# Designing a minibinder against ribose 5-phosphate isomerase B

An arginine projects from a helix at the chosen site on ribose 5-phosphate isomerase B from an Ignavibacteria bacterium, offering both a charged tip and a long stem to pack against. The starting design was a helical minibinder of 78 residues.

Target sequence: MIAIGTDHRGYRLKETIKQFLDNEGLKYKDFGTYSDNSVDYPDYAKAVCENISSGESDRGILICGSGMGICIPANKYKGIRAANVLNEKMAEMTRRHNDANVICFGADFIKPETAVKCLKVFLNTDFENEERHIRRVNKVNNIIQ

Starting binder: GDDDDDEDEHELYRRIRKEVKKILKEEMKERGLSKEEIKRIKLKMLIALNYDYDEFKEAYKSGNLRELVRRYLEKILR

Backbone model:
Amino acid sequence: MIAIGTDHRGYRLKETIKQFLDNEGLKYKDFGTYSDNSVDYPDYAKAVCENISSGESDRGILICGSGMGICIPANKYKGIRAANVLNEKMAEMTRRHNDANVICFGADFIKPETAVKCLKVFLNTDFENEERHIRRVNKVNNIIQ
Amino acid sequence: GDDDDDEDEHELYRRIRKEVKKILKEEMKERGLSKEEIKRIKLKMLIALNYDYDEFKEAYKSGNLRELVRRYLEKILR
Repeated sequence: MIAIGTDHRGYRLKETIKQFLDNEGLKYKDFGTYSDNSVDYPDYAKAVCENISSGESDRGILICGSGMGICIPANKYKGIRAANVLNEKMAEMTRRHNDANVICFGADFIKPETAVKCLKVFLNTDFENEERHIRRVNKVNNIIQ
Repeated sequence: GDDDDDEDEHELYRRIRKEVKKILKEEMKERGLSKEEIKRIKLKMLIALNYDYDEFKEAYKSGNLRELVRRYLEKILR
């Protein structure tokens, strides 16, 4: 399953992405924003990351204005490897080399069509099981005690 | 308070999106489109709504949303 969350800036992009997921027959859980009192971007990053940690979802999608504000808190969660991407090559490389499990978009910096293309690449690209990449991913995973 | 403007904008977007989807379904009904073509067109229309949202808002408020959807549909179909 795929977990998706966004702040106010990304809600139109989120709805576009949900249509793509529907078209592909992919199941997802939309954590939206919570309420007026929960508009802080770390709160919906928390919901998505915890859903991945529980094992319910194996991939996450997080959106904010820049893409960076949501990526930062996501990477504070043990086992999360979040990457902010601007193009298809970045989406490919972070999967192949970094085993990223969360893709982040900045609604102010990426066109909706490009985000959908990036997401398609992200969901369909396997991690390269090479010793050097495995070793580096393991070092990343062990940063958070 | 003033934060209510963001919530009103979300609701306006949802209302416009619902109406766009309804119009699009009606406009595609008699064109002999395959299921895959319909999925592609729906996604492209939603991308257009996202990118050109101010234009869709104006058309919705002025009662011209069907004409705008038709014009985008023609662009998508060519």

All structures and binding outcomes here were computed, and none was measured.

The arginine, target R12, lay in a helical stretch with Y11, E15, T16, Q19, F20 and N23. Nearby on the target were H8, the S35–D36 loop and a patch formed by K111, P112 and E113. The binder approached mainly with its first two helices. Every edit below names a binder position, and each trial was compared with the running best.

## Around the target's arginine

Trial 1 was Y13F+Y51E. Binder Y13 had rested against target Y11, R12 and E15, and binder Y51 against target K111. The variant was predicted to be affinity-enhancing and became the running best. F13 kept the same neighbors, suggesting that the ring mattered more than its hydroxyl. E51 lay against target P112, close to the like charge of E113. These contacts did not clearly explain the gain.

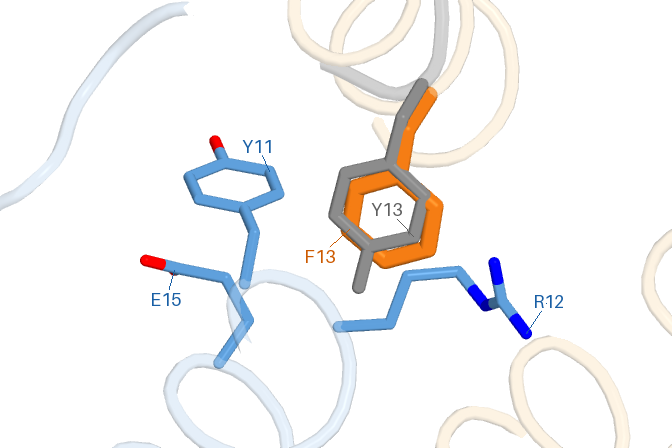
Y13F beside target Y11, R12 and E15, with the old side chain gray, the new one orange and target residues blue. Dashes in these pictures mark polar contacts in a single prediction; some don't hold up in repeat predictions, and the text doesn't count them.

Trial 2 was E9R+K44R+N50R. The backbone of binder E9 had hydrogen-bonded to target D36, and binder K44 had grazed target E113. Binder N50 had hydrogen-bonded to target R12 and T16 while packing against R12 and P112. The edits made the modelled binder far less sticky and were dropped. No reliable pose emerged. An arginine at 50 may have crowded and repelled target R12, though the other edits could also have contributed.

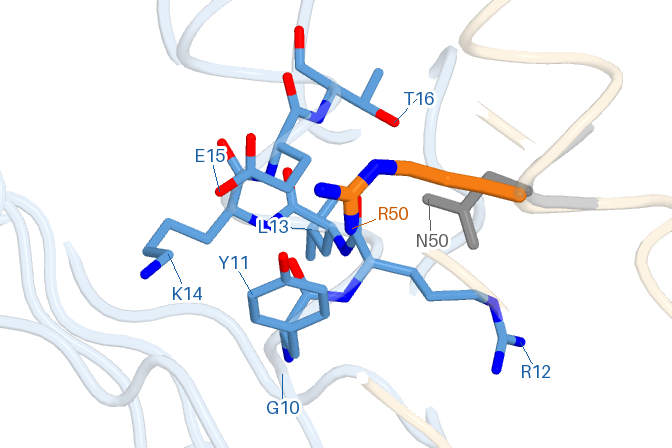
N50R laid onto the earlier pose, near target R12, L13 and T16.

Trial 3 was D8N+Y53I. Binder D8 had touched target S35 and D36, hydrogen-bonding to the D36 backbone despite their shared charge. Binder Y53 had leaned on target R12. Calculations indicated that the pair strongly disfavored complex formation, and it was discarded. The binder could not be placed with confidence. One possible cause was the lost ring at 53, since a flat aromatic face suits an arginine better than a branched aliphatic group does.

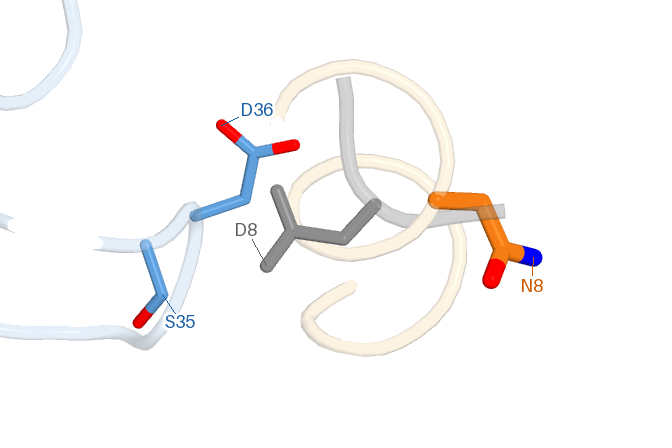
D8N laid onto the earlier pose, beside target S35 and D36.

Trial 4, D8T+N50T+Y53F, involved the same loop aspartate and both the asparagine and the tyrosine that flanked target R12. Predicted affinity moved upward, and all three edits were carried forward. Binder T8 only brushed target D36, with the like-charge pairing gone. Binder T50 still packed against target R12 and P112 and hydrogen-bonded to T16, while binder F53 kept a ring on R12. Binder E51 also gained a salt bridge to target K111. Less repulsion with preserved packing was a plausible explanation, but no edit was isolated.

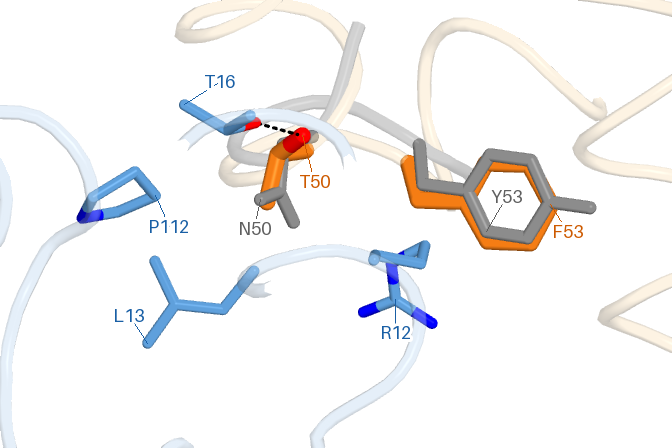
N50T+Y53F with target R12, L13, T16 and P112.

## The second helix and the acidic loop

Trial 5 was E7S+L43Q+L46W. Binder E7 had lain against target D36, binder L43 against target Q19 and F20, and binder L46 against target T16 and Q19. This variant was expected to bind far worse and was set aside. Its position on the target was uncertain. Glutamine may have weakened the nonpolar contact with F20, and tryptophan may have fitted poorly where leucine had sat.

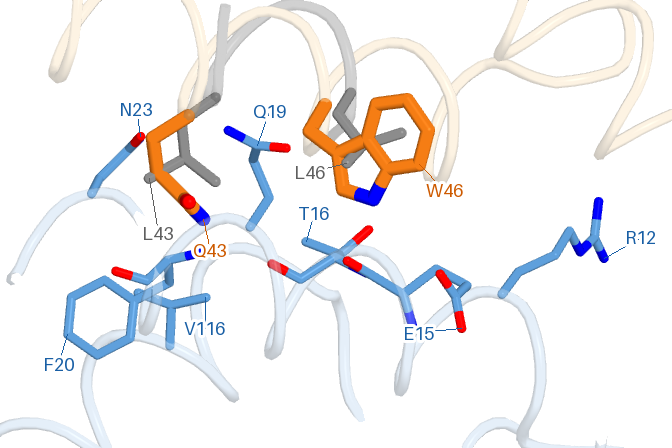
L43Q+L46W facing target T16, Q19, F20 and N23.

Trial 6 was E9Q+E11R. Binder E9 had just reached target R12, while binder E11 had made a backbone hydrogen bond to target D36, with their negative charges close together. The pair was predicted to be strongly affinity-lowering and was not kept. Neither new residue held a steady contact. Binder H10 lost its hold on target D36, and both it and binder R14 picked up S35. The charge reversal yielded no salt bridge and seemed instead to disturb how the first helix met the loop.

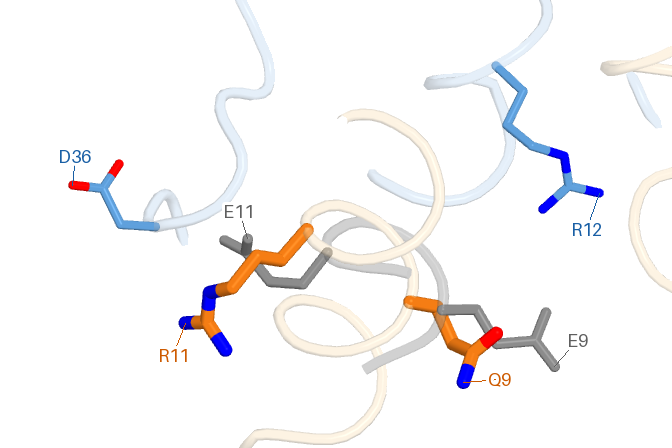
E9Q+E11R near target R12 and D36.

Trial 7 was E7A+E51R. Binder E7 had touched target D36, and binder E51 had packed against target K111 and P112, forming a salt bridge with the lysine. The edits rendered the binder stickier in the prediction, giving a new running best. A7 made no lasting contact. R51 stayed on target P112 and paired with E113, which lost its salt bridge to binder K44. The benefit could have come from this exchange of partners or from removing an acid near target D36.

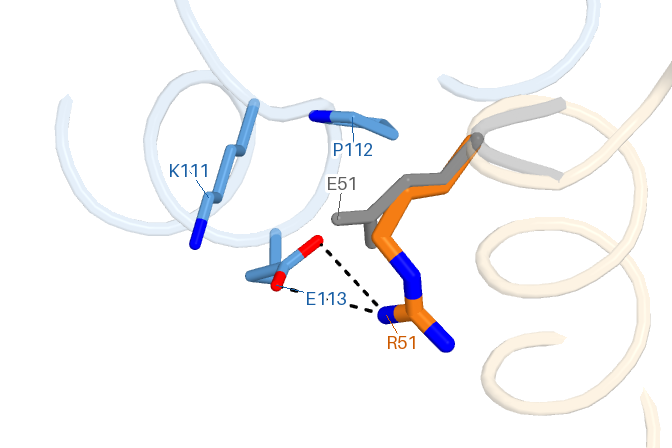
E51R beside target K111, P112 and E113.

## The first helix and the central packing

Trial 8 was T8S+H10N+L46M. Binder T8 had hydrogen-bonded to target D36. Binder H10 had packed against target H8, Y11 and D36, with hydrogen bonds to H8, S35 and D36. Binder L46 had covered target T16 and Q19. By calculation, the combination greatly disfavored the complex, and it was dropped. With no dependable pose and edits in separate regions, the cause was unclear.

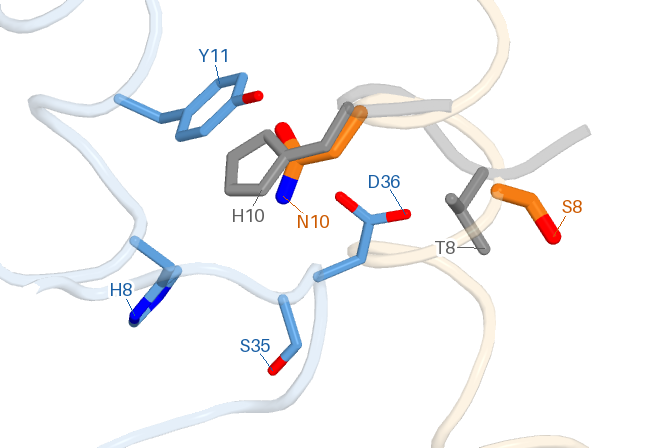
T8S+H10N laid onto the earlier pose, with target H8, Y11, S35 and D36.

Trial 9 was H10N+L46M, replacing the same histidine and leucine while leaving binder T8 on target D36. Computed affinity fell steeply, and the running best stood. Again the binder found no convincing placement, so T8S had not been necessary for the previous loss. Either asparagine could not replace the histidine's contacts in this setting, or flexible methionine fitted less well than leucine.

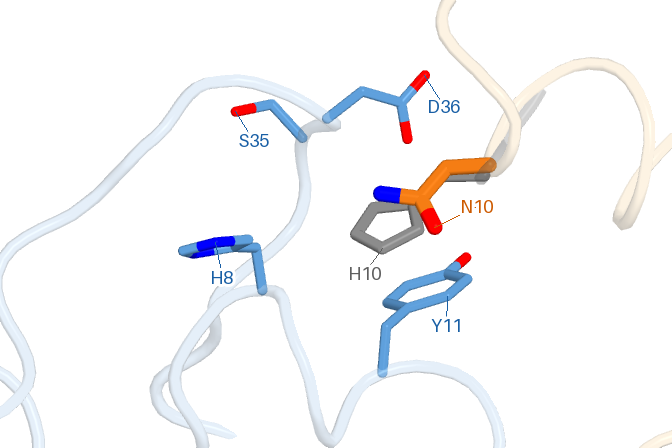
H10N laid onto the earlier pose, with target H8, Y11, S35 and D36.

Trial 10 was F13I+L43I+I47F. Binder F13 had packed against target Y11, R12 and E15, binder L43 against target Q19 and F20, and binder I47 against target P112 and E113. The variant was predicted to bind much more weakly and was discarded. No trustworthy pose was obtained. All three positions had stayed hydrophobic, which suggested that shape mattered in at least one of them.

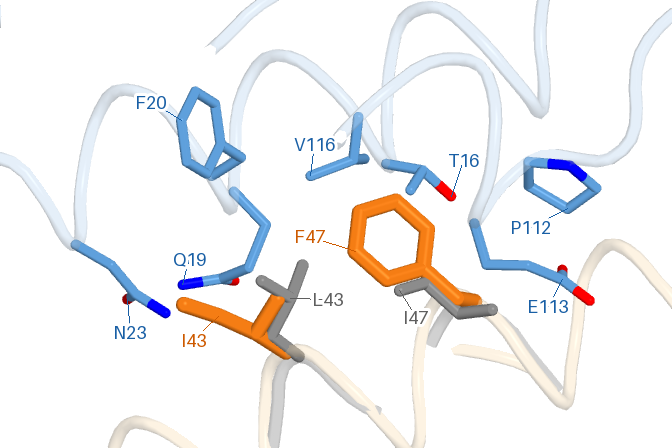
L43I+I47F laid onto the earlier pose, near target Q19, F20, P112 and E113.

Trial 11 was E11N+R14Y+L43T. Binder E11 had hydrogen-bonded through its backbone to target D36. Binder R14 had formed a salt bridge with D36 and a hydrogen bond with target Y11, and binder L43 had rested on target Q19 and F20. The set was computed to be sharply affinity-lowering and was not carried forward. N11 hardly reached target D36, Y14 turned to target E15, and T43 hydrogen-bonded to target N23. Binder H10 lost target H8, and binder L46 lost its packing on T16. The new polar contacts apparently did not make up for the lost packing.

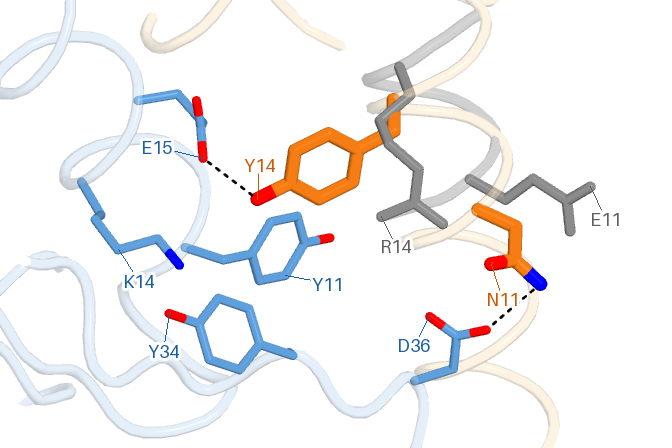
E11N+R14Y near target Y11, E15 and D36.

Trial 12 was T8Y+L46Y+F53T. Binder T8 had contacted target D36, binder L46 target T16 and Q19, and binder F53 target R12. The modelled binder became much less sticky, and the edits were dropped. Its pose was unresolved. This trial again removed both the leucine at 46 and the ring at 53, and either loss could have loosened the fit against the target helix.

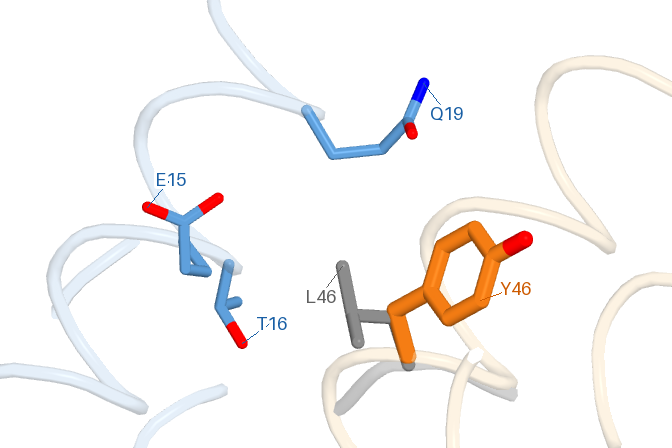
L46Y laid onto the earlier pose, facing target E15, T16 and Q19.

Trial 13 was H10L+T50Q. Binder H10 had linked target H8 and Y11 with the S35–D36 loop, while binder T50 had sat against target R12 and P112 and hydrogen-bonded to T16. Calculations indicated that the pair strongly disfavored binding, so it was set aside. No firm placement resulted. Leucine cannot make side-chain hydrogen bonds, and glutamine may have been too long for position 50, as arginine may have been earlier.

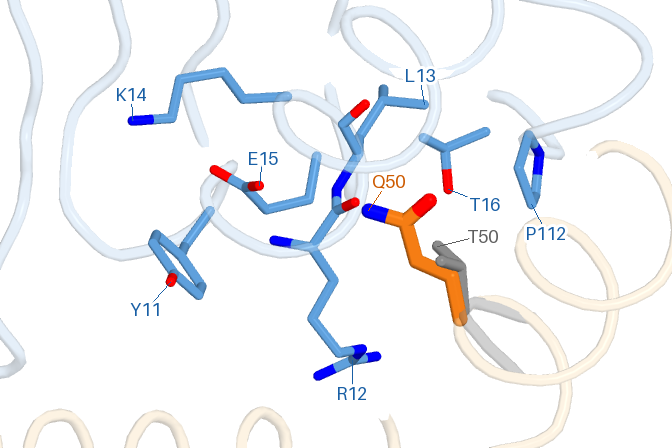
T50Q laid onto the earlier pose, among target R12, T16 and P112.

Trial 14 was E9D+H10N+R14D. Binder E9 had held no steady contact, binder H10 had touched target H8, Y11, S35 and D36, and binder R14 had bonded to target Y11 and D36. Predicted affinity rose, and the variant became the running best. D9 grazed target R12. N10 hydrogen-bonded to target R12 and the H8 backbone and packed against Y11 and S35. D14 hydrogen-bonded to target Y11 and S35, while binder F13 lost contact with Y11. The short polar side chains seemed to form an alternative network that did without D36. This made L46M the likelier culprit in trials 8 and 9, although N10 may have depended on its new neighbors.

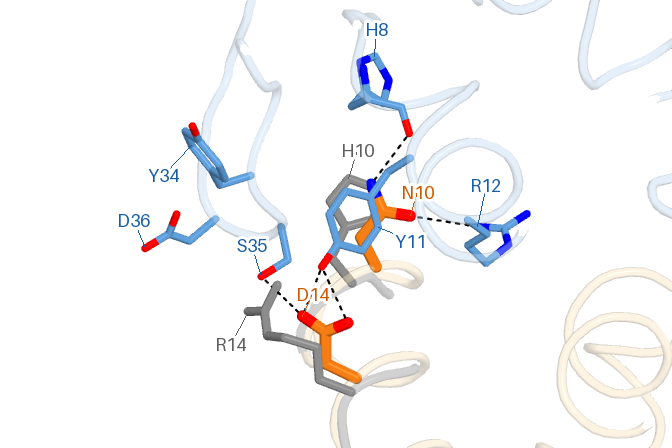
H10N+R14D with target H8, Y11, R12, S35 and D36.

Trial 15 was E11D+D14N+L46N. Binder E11 had lain against target S35, binder D14 had bonded to target Y11 and S35, and binder L46 had packed on target T16 and Q19. The variant was expected to bind far more poorly and was dropped. It had no credible pose. Losing the leucine's nonpolar surface was a plausible cause, as was disturbing the network around S35.

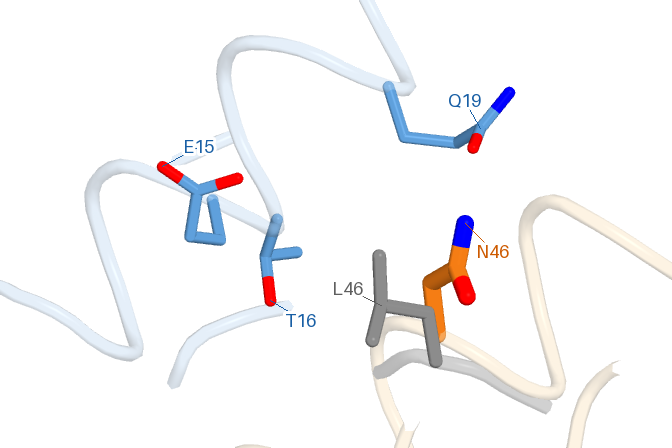
L46N laid onto the earlier pose, facing target E15, T16 and Q19.

## Charged positions on the binder's surface

Trial 16 was K61R+R66E, in the binder's third and fourth helices, where neither original residue had steadily touched the target. The pair was predicted to be affinity-preserving, and the running best was retained. The replacements also stayed out of contact, which probably explained why even a charge reversal mattered so little.

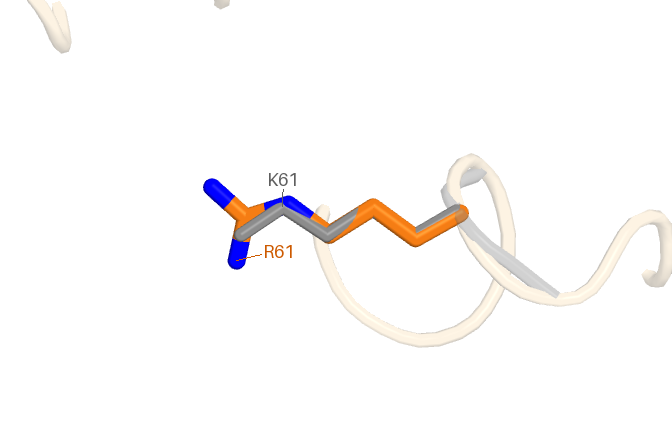
K61R, with no target residue close enough to be drawn.

Trial 17 was K35E+R40E+R51E. Binder K35 had made no regular contact, binder R40 had skimmed target N23, and binder R51 had packed on target P112 and paired with E113. The edits left the modelled binder about as sticky as before and were not adopted. E35 and E40 remained as peripheral as their predecessors. E51 packed on target K111 and P112 and formed a salt bridge with K111, while binder D3 picked up target H8. Position 51 appeared to accept either charge because the target offered a partner for each.

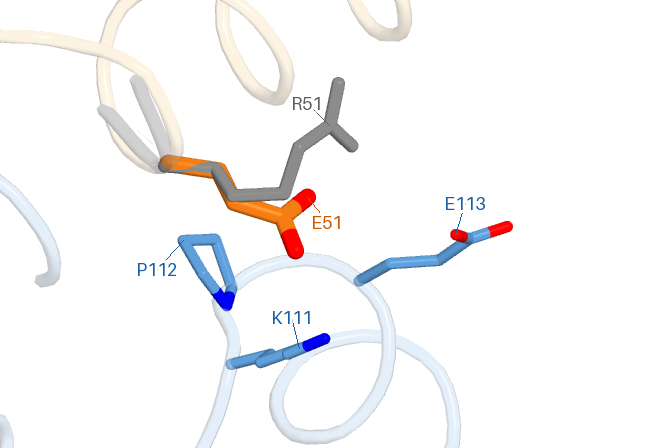
R51E beside target K111, P112 and E113.

## The complete interface

The best design overall came from trial 14. It differed from the start by E7A+D8T+E9D+H10N+Y13F+R14D+N50T+Y51R+Y53F, had a confidently modelled interface and was predicted to bind far better.

Final binder: GDDDDDATDNELFDRIRKEVKKILKEEMKERGLSKEEIKRIKLKMLIALTRDFDEFKEAYKSGNLRELVRRYLEKILR

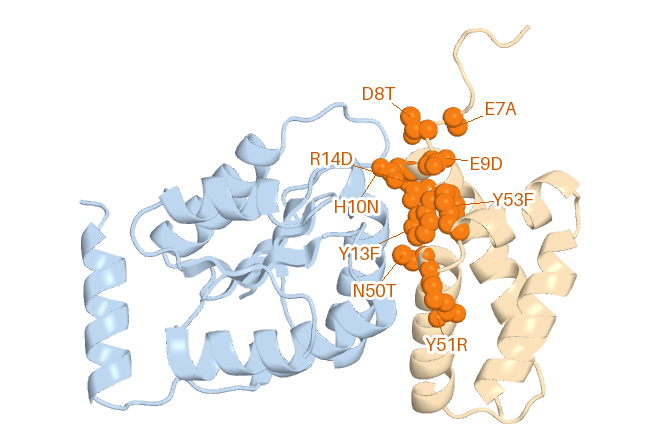
The final complex, with the target pale blue, the binder pale orange and side chains that differ from the start as orange spheres.

## What the predictions favor

Because edits always came in groups, preferences at single positions remain inferences. Around target R12, the predictions favored aromatic rings at binder positions 13 and 53, where phenylalanine sufficed. They also favored a compact polar residue such as threonine at 50, hydrogen-bonding to target T16.

Along the second helix, they favored binder L43 on target Q19 and F20, L46 on T16 and Q19, and I47 on P112 and E113. Every variant that replaced one of these fared far worse, even when the replacement was hydrophobic. Binder R17 paired with target E15, and binder K39 met target N23, though neither was varied.

Near target H8, Y11 and S35, the preferred arrangement was short and polar, with binder N10 and D14 introduced together and E11 retained. Uncharged residues at binder positions 7 and 8, near target D36, accompanied gains. Position 51 took either arginine or glutamate, and charges away from the interface made little difference.

The predictions argued against long side chains at 50, losing the rings at 13 or 53, reshaping 43, 46 or 47, and assuming that an opposite charge placed near a target residue will form a salt bridge.